# Reading a minibinder interface on a fungal gamma-glutamylcyclotransferase

Our target is a putative gamma-glutamylcyclotransferase from the leotiomyceta group of fungi, possibly just one domain of the protein.

Target sequence: MDSHELSSPSASTELRSPADKMSGQNTCFFYGTLMAPEVFYSVLYGVRIPPKAIRDLHTFTPAILNDHCRHRIRYRDYPAVVPETGYTVRGVYATGLTDDHILKLDRFEGSEYMRVATKVDLMHKVEGREVVREIKDTTVYIFLRHKELDRRSWDFDDFRINKMPMWTRGGLGFGDESRNNSFRND

We start from this 70-residue minibinder: MDELKIKIRKSKKGNAAIVSLVGRSGDFVFTLNFFFDDPEDLTEEKLEYIFDRFEEAKELFEEILEAKAQ

The two are predicted to dock like this:
Amino acid sequence: MDSHELSSPSASTELRSPADKMSGQNTCFFYGTLMAPEVFYSVLYGVRIPPKAIRDLHTFTPAILNDHCRHRIRYRDYPAVVPETGYTVRGVYATGLTDDHILKLDRFEGSEYMRVATKVDLMHKVEGREVVREIKDTTVYIFLRHKELDRRSWDFDDFRINKMPMWTRGGLGFGDESRNNSFRND
Amino acid sequence: MDELKIKIRKSKKGNAAIVSLVGRSGDFVFTLNFFFDDPEDLTEEKLEYIFDRFEEAKELFEEILEAKAQ
């Protein structure tokens, strides 16, 4: 039996206060399926609609990622974003993410994406118009397999209306394309 | 690129293994992860596949850095 513990987190890591464990200091820019609240909460908490106290840990602000383009991926319901000078991607800037949340997001996104530090323009509504208020450092999931991209753009409204129920129904055992084991079967 | 590391992490009480590439240039960081629920799934063939993906990730990150420098 060889030791499997050498790569484990340090046992000498000091525990933080309970508030540190509940609140997160990480952020991420989401441009695809995670913009749907039920997908976001299912990935992080295993439920589509967690208690309000949990929902209140996060904020979501409309944002723009510059010099990137969002594409369909051949044979997939979810999108890809890749660098592309002159293009923009509209999405959401999400806050309140703990290190554990980031690990769950990394697992959900898998090895097709890498998580990359970036900047986004936060949007606010002023008199019914969206205006850029500030620039934030954050992270984004960048798709690695450029040869699998489709030239057609990815449609979030189509996903939310026609595809998302299959992504969030894993607790009933229907459909296997969204079976990320984040549902309550027990 | 200031730093490029391969990390392997395992839980003492779990079977999961995470093989990661983490790269940094100044304040810009990227992370690519491969998750294995069973360490026996980490075969030589999968390691070769993972390293090819790591090279692709490094190249893409360098393209991103070059675009930001312009």
């Amino acid at each position: 039996m060889d030791s499997h513990e050498l790569s484990s987190p340090s046992a000498s890591t000091e525990l933080r206060s309970p508030a540190d464990k509940m609140s997160g200091q990480n952020t991420c820019f989401f441009y695809g399926t995670l913009m749907a609240p039920e997908v976001f909460y299912s990935v992080l908490y295993g439920v589509r609609i967690p208690p309000k106290a949990i929902r209140d840990l996060h904020t979501f602000t409309p944002a723009i990622l510059n010099d990137h383009c969002r594409h369909r991926i051949r044979y997939r319901d979810y999108p890809a974003v890749v660098p592309e000078t002159g293009y923009t991607v509209r999405g959401v800037y999400a806050t309140g993410l703990t290190d554990d949340h980031i690990l769950k997001l990394d697992r959900f996104e898998g090895s097709e994406y890498m998580r990359v530090a970036t900047k986004v323009d936060l949007m606010h509504k002023v008199e019914g118009r969206e205006v850029v208020r500030e620039i934030k450092d954050t992270t984004v999931y960048i798709f690695l397999r450029h040869k699998e991209l489709d030239r057609r753009s990815w449609d979030f409204d189509d996903f939310r209306i026609n595809k998302m129920p299959m992504w969030t129904r894993g607790g009933l055992g229907f459909g296997d394309e969204s079976r990320n084991n984040s549902f309550r079967n027990d | 690129m200031d730093e490029l590391k391969i990390k392997i992490r395992k839980s003492k009480k779990g079977n999961a293994a995470i093989v990661s590439l983490v790269g940094r240039s100044g304040d810009f960081v990227f992370t690519l992860n491969f998750f294995f629920d069973d360490p026996e799934d980490l075969t030589e063939e999968k390691l070769e596949y993972i390293f090819d993906r790591f090279e692709e990730a490094k190249e893409l990150f360098e393209e991103i850095l070059e675009a930001k420098a312009q």

The site centres on a target strand running from Y113 to A117. Around it lie a helix carrying L103, D106 and R107, and loops carrying P83 to T85, S111, L144 and R145. The binder pairs its third strand with the target's strand and lays its helix alongside.

All the structures and binding effects here are computed, so they may be mistaken. Each mutation is in the binder, and each candidate is compared with the best design so far, which we call the template.

## E56L

E56L leaves predicted binding unchanged. In the binder's helix, E56 has no steady contact with the target, and leucine only grazes the target's L144. Elsewhere, binder R53 settles against L144 and binder N33 against target D106, with no net benefit. The starting design remains our template.

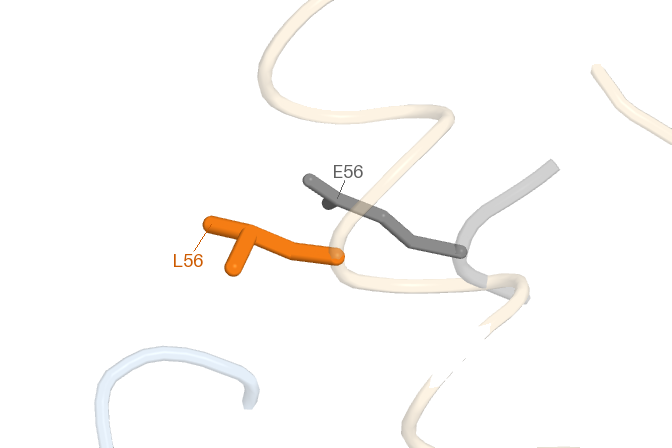
E56L, with the old side chain in gray and the new in orange; target residues, blue in these close-ups, are too distant to appear here. These views use one predicted model apiece and draw its polar contacts as dashes; the description keeps to bonds found in a majority of the models.

## L32I

With L32I, predicted binding is much weaker. L32, on the binder's third strand, nestles against the target's S111, M114 and L144. The isoleucine version has no reliable bound structure, so we cannot inspect its contacts. The two side chains are equally large, but isoleucine branches next to the backbone, which suggests that this patch is particular about shape. We keep leucine.

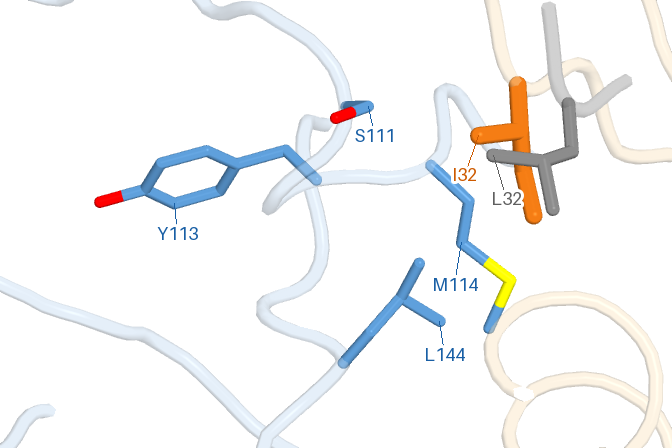
L32I beside target residues S111, Y113, M114 and L144.

## V29I

V29I is predicted to neither strengthen nor weaken binding. Position 29, on the same strand, makes a backbone hydrogen bond to the target's A117 with either side chain. The binder shifts, and its K46 meets target F183, but the extra carbon brings no advantage. The template stays.

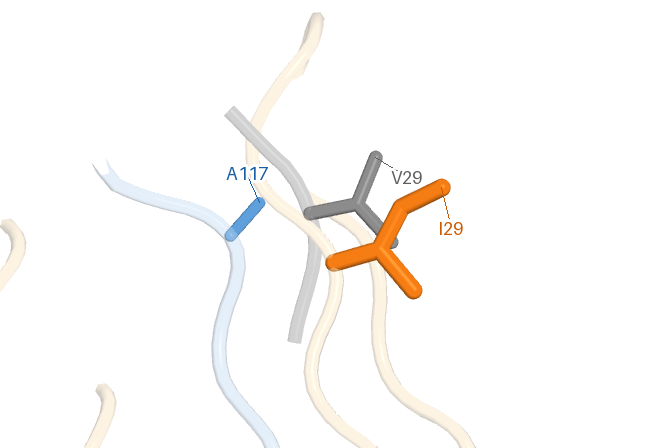
V29I beside target residue A117.

## R9K+F28Y

For R9K+F28Y, predicted binding is unchanged. On the binder's first strand, R9 brushes the target's L103, while lysine makes no lasting contact. On the third strand, position 28 skims target A117 as either phenylalanine or tyrosine. Binder K46 and Y49 come to rest on target F183, yet these conservative swaps do not displace the template.

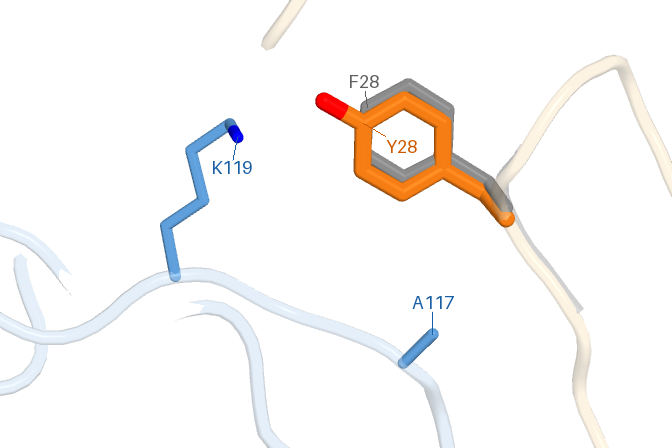
F28Y near target residues A117 and K119.

## V29S

V29S is predicted to strengthen binding. Serine keeps the backbone hydrogen bond to the target's A117, and binder F61 actually loses its packing against target V116, so the contacts do not explain the gain. Perhaps a small, unbranched side chain lets the paired strands settle more comfortably than valine or isoleucine does. V29S joins the template.

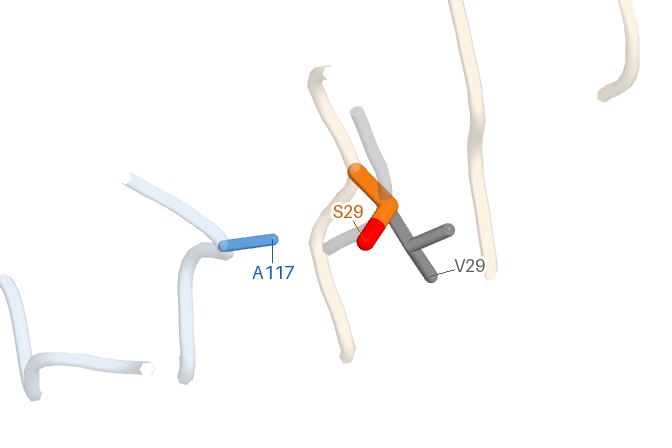
V29S beside target residue A117.

## A57M

A57M is predicted to destabilize the complex severely. A57 sits in the binder's helix, just within reach of the target's M114 and L144. With methionine there, no convincing arrangement of the two proteins emerges. Light contact need not mean spare room: the longer side chain may crowd the patch that binder L32 already occupies. Alanine stays.

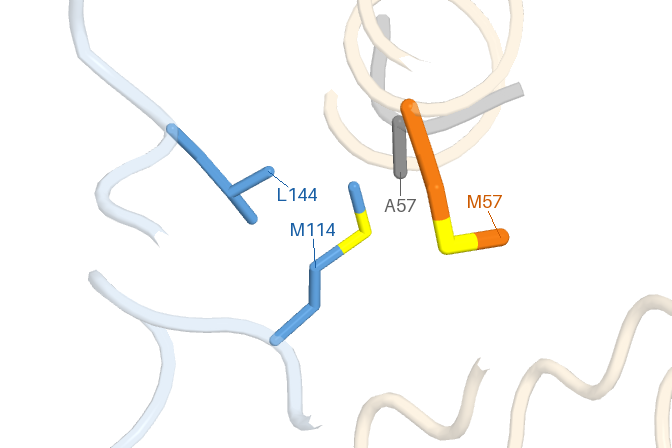
A57M near target residues M114 and L144.

## D37Y

Predicted binding is sharply reduced by D37Y. In the loop after the binder's third strand, D37 forms a salt bridge with the target's R107. Tyrosine has no negative charge to offer, and this candidate cannot be placed on the target with confidence. Losing the charge pair is a plausible cause, though the added bulk may also matter. We retain aspartate.

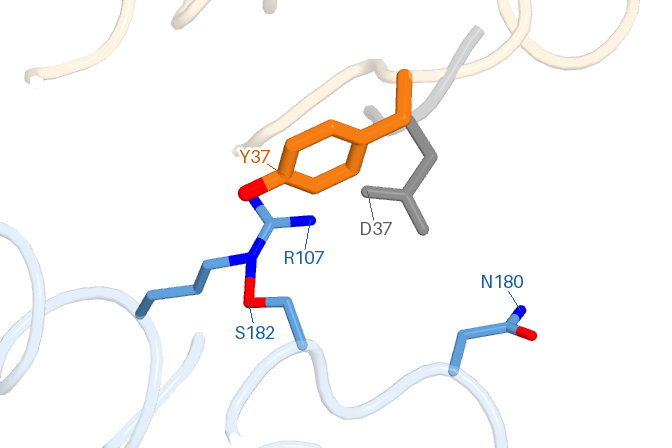
D37Y, laid onto the earlier design's pose, with target residues R107, N180 and S182.

## F28N

With F28N, predicted binding is stronger. The phenylalanine only skims the target's A117, and asparagine has no steady target contact at all, so no new interaction accounts for the result. Since tyrosine brought no gain here, this strand position may simply suit a smaller, polar residue better than a ring with little to rest on. We carry F28N forward alongside V29S.

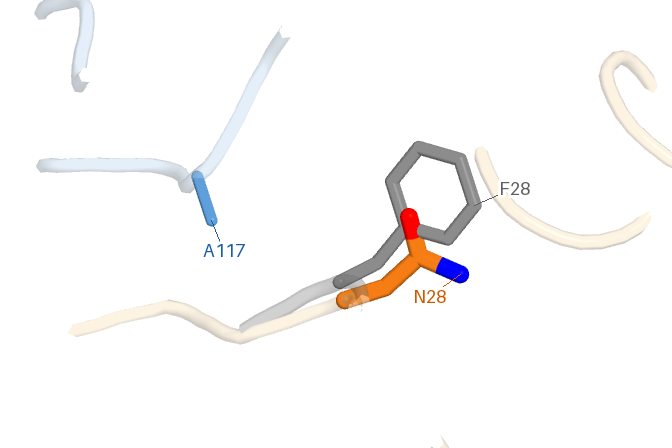
F28N near target residue A117.

## D27A

D27A makes no real difference to predicted binding. This binder loop position lies at the fringe of the site, touching the target's A117 only lightly before and after. Its negative charge appears dispensable, and the template stays as it is.

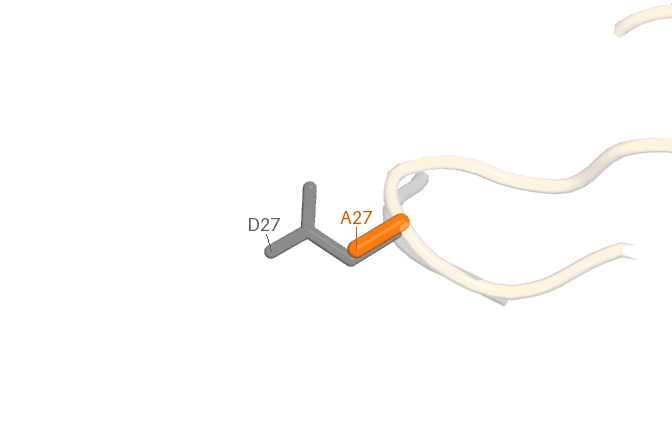
D27A, with no target residue close enough to be drawn.

## S29A

Predicted binding holds steady with S29A. The backbone hydrogen bond to the target's A117 persists, and binder L60 picks up contact with target H146. Because alanine does about as well as serine, the earlier gain at position 29 probably reflects small size more than the hydroxyl group. The template keeps serine.

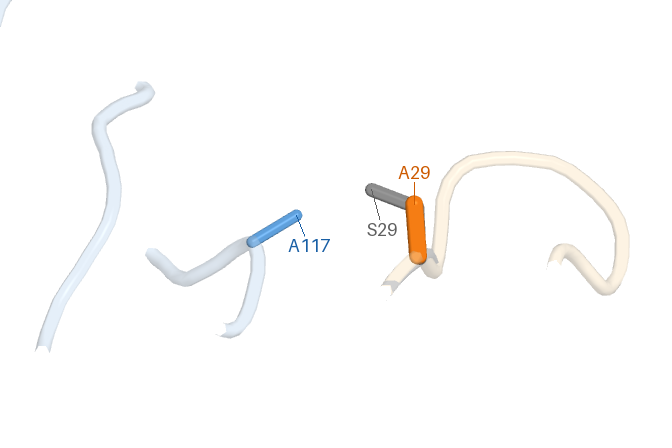
S29A beside target residue A117.

## T31V+A67M

T31V+A67M is predicted to stabilize the complex. On the binder's third strand, valine preserves threonine's backbone hydrogen bond to the target's R115. Near the end of the binder's helix, A67 has no steady contact, whereas methionine lies across the target's P83, E84 and T85.

A long, flexible, nonpolar side chain suits a proline ring and the carbon atoms of its neighbours. That is an attractive explanation, but valine also favors strand structure, and neither mutation is tested alone. Both enter the template.

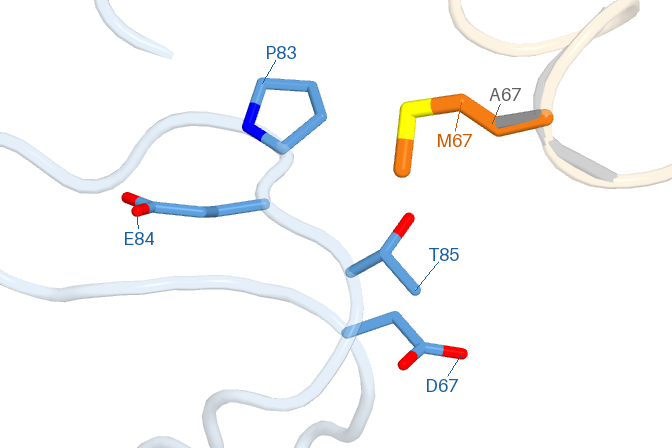
A67M with target residues D67, P83, E84 and T85.

## F35E

Predicted binding is far weaker with F35E. Late in the binder's third strand, F35 rests its ring on the target's D106 and R107. Glutamate trades that packing for a salt bridge to R107, while binder D37 loses its own bridge to the same arginine. The likely lesson is that this charge pair merely replaces an existing one, at the cost of a broad aromatic surface. F35 stays.

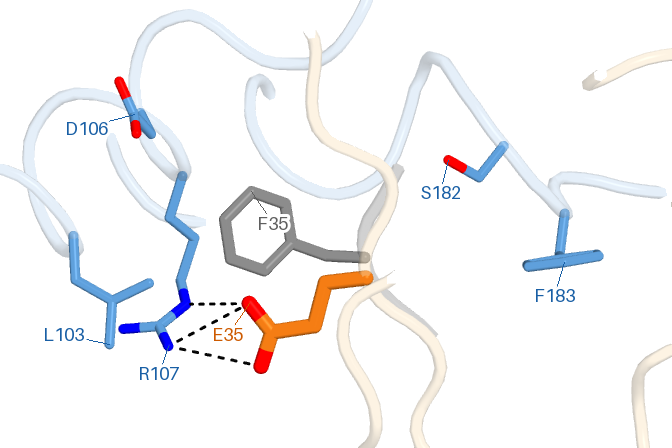
F35E with target residues L103, D106, R107, S182 and F183.

## A17L+K46G

A17L+K46G is predicted to weaken binding greatly. Neither position 17, on the binder's second strand, nor position 46, in its helix, has a steady target contact before or after. Binder I18 even gains packing on target L103, and binder L60 on target I142 and L144.

The contacts therefore leave the loss unexplained. Glycine may loosen the helix, or leucine may disturb the binder's core, but we cannot separate the two. We take neither.

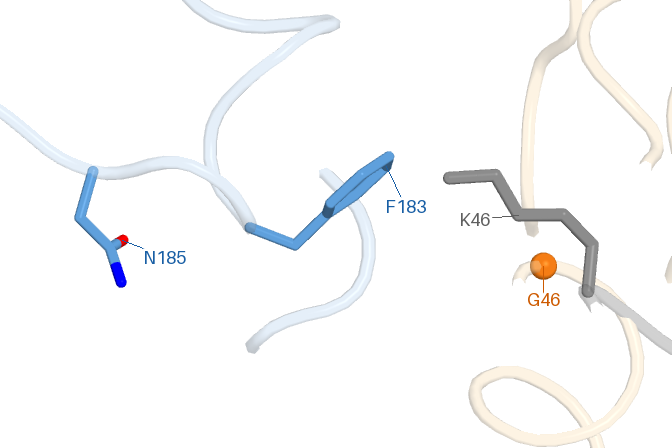
K46G near target residues F183 and N185.

## A17F+F36Y

With A17F+F36Y, predicted binding is essentially unchanged. Positions 17 and 36, on the binder's second and third strands, make no stable target contact in either form. Binder L60 gains packing on target I142 and L144, while binder Y49 loses its hydrogen bond to target R145.

A large residue is tolerated at 17 here, which casts some suspicion on the glycine in the previous candidate without settling the matter. The template stands.

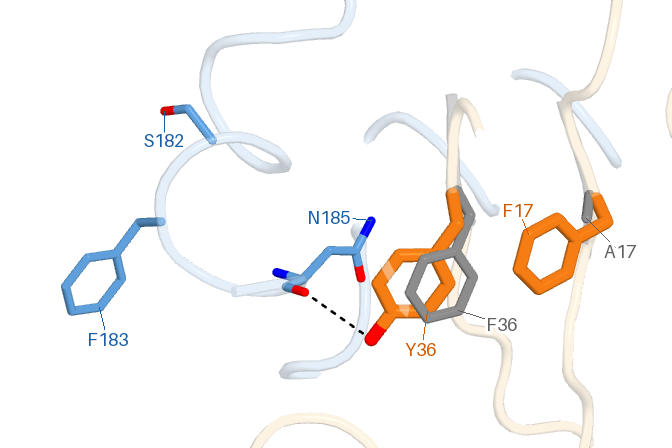
F36Y and A17F, with target residues S182, F183 and N185.

## D27F+F61W

Predicted binding is reduced by D27F+F61W. In the binder's loop, phenylalanine grazes the target's A117 just as aspartate does. In the helix, F61 lightly touches target M114, and tryptophan adds only a glancing contact with V116. Binder L60 also gains contact with target L144. Neither larger side chain finds a snug fit, but the contacts do not tell us which causes the loss. Both are set aside.

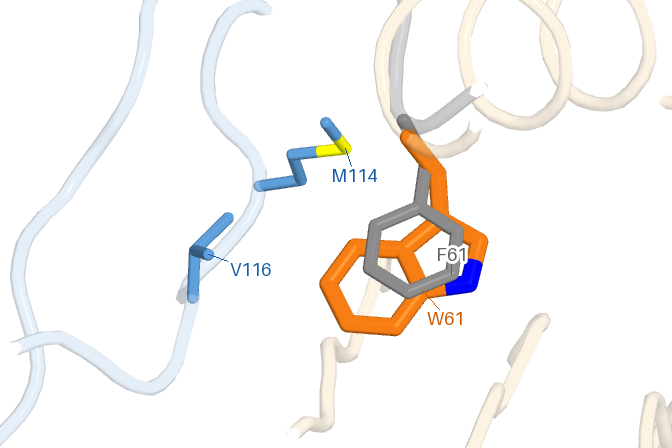
F61W near target residues M114 and V116.

## V31E+F35D

V31E+F35D is predicted to weaken binding. On the binder's third strand, E31 keeps the backbone hydrogen bond to the target's R115 and adds a salt bridge to it, but also approaches the negative D106. D35 bridges to target R107, giving up the ring's packing on D106 and R107. Binder K13, too, ends up near a like charge, R107.

The loss fits what we saw with F35E, although repulsion may contribute and the two mutations are not separated. The template is retained.

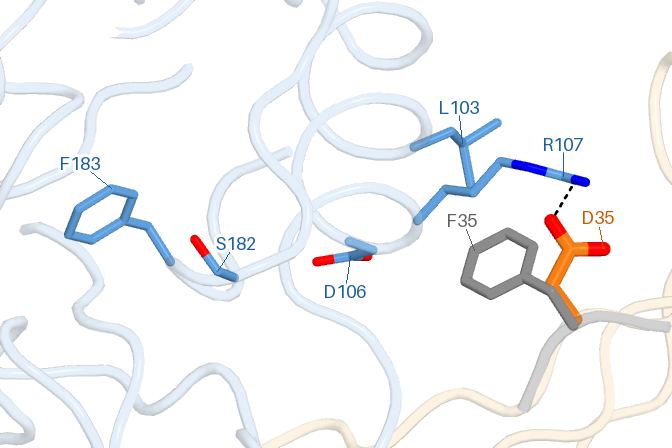
F35D with target residues L103, D106, R107, S182 and F183.

## What this target wants

The best design overall carries F28N+V29S+T31V+A67M. Its predicted binding is much stronger than that of the starting design, and its interface is modelled with confidence.

Final sequence: MDELKIKIRKSKKGNAAIVSLVGRSGDNSFVLNFFFDDPEDLTEEKLEYIFDRFEEAKELFEEILEMKAQ

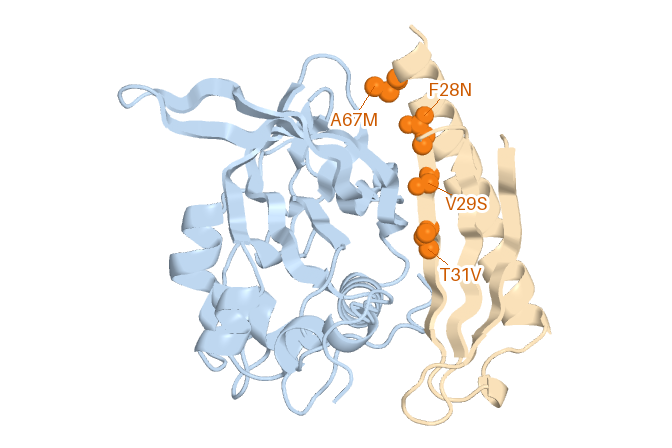
The final complex, with the target in pale blue, the binder in pale orange and the side chains that differ from the start as orange spheres.

The predictions favor a binder strand that pairs with the target's strand, with backbone hydrogen bonds from positions 29 and 31 to A117 and R115. They favor a small residue at 29, serine or alanine, and asparagine over an aromatic ring at 28.

Along that strand, binder F30 covers target M114 and V116, and leucine at 32 fits against S111, M114 and L144. Binder N33 hydrogen-bonds to D106 and F34 rests on S111, though neither these two nor F30 is varied here. At the target's helix, the preferred arrangement is an aromatic ring at binder position 35 and an aspartate at 37 to pair with R107.

From the binder's helix, Y49 hydrogen-bonds to target R145, while nonpolar L60, I64 and M67 gather around P83. Methionine at 67 is favored together with valine at 31, and position 57 appears to need a small side chain.

The predictions argue against isoleucine at 32, methionine at 57, tyrosine at 37 and an acid in place of F35, and against the combinations A17L+K46G and D27F+F61W. On this surface, they favor a close fit that preserves the existing packing over added bulk or extra salt bridges.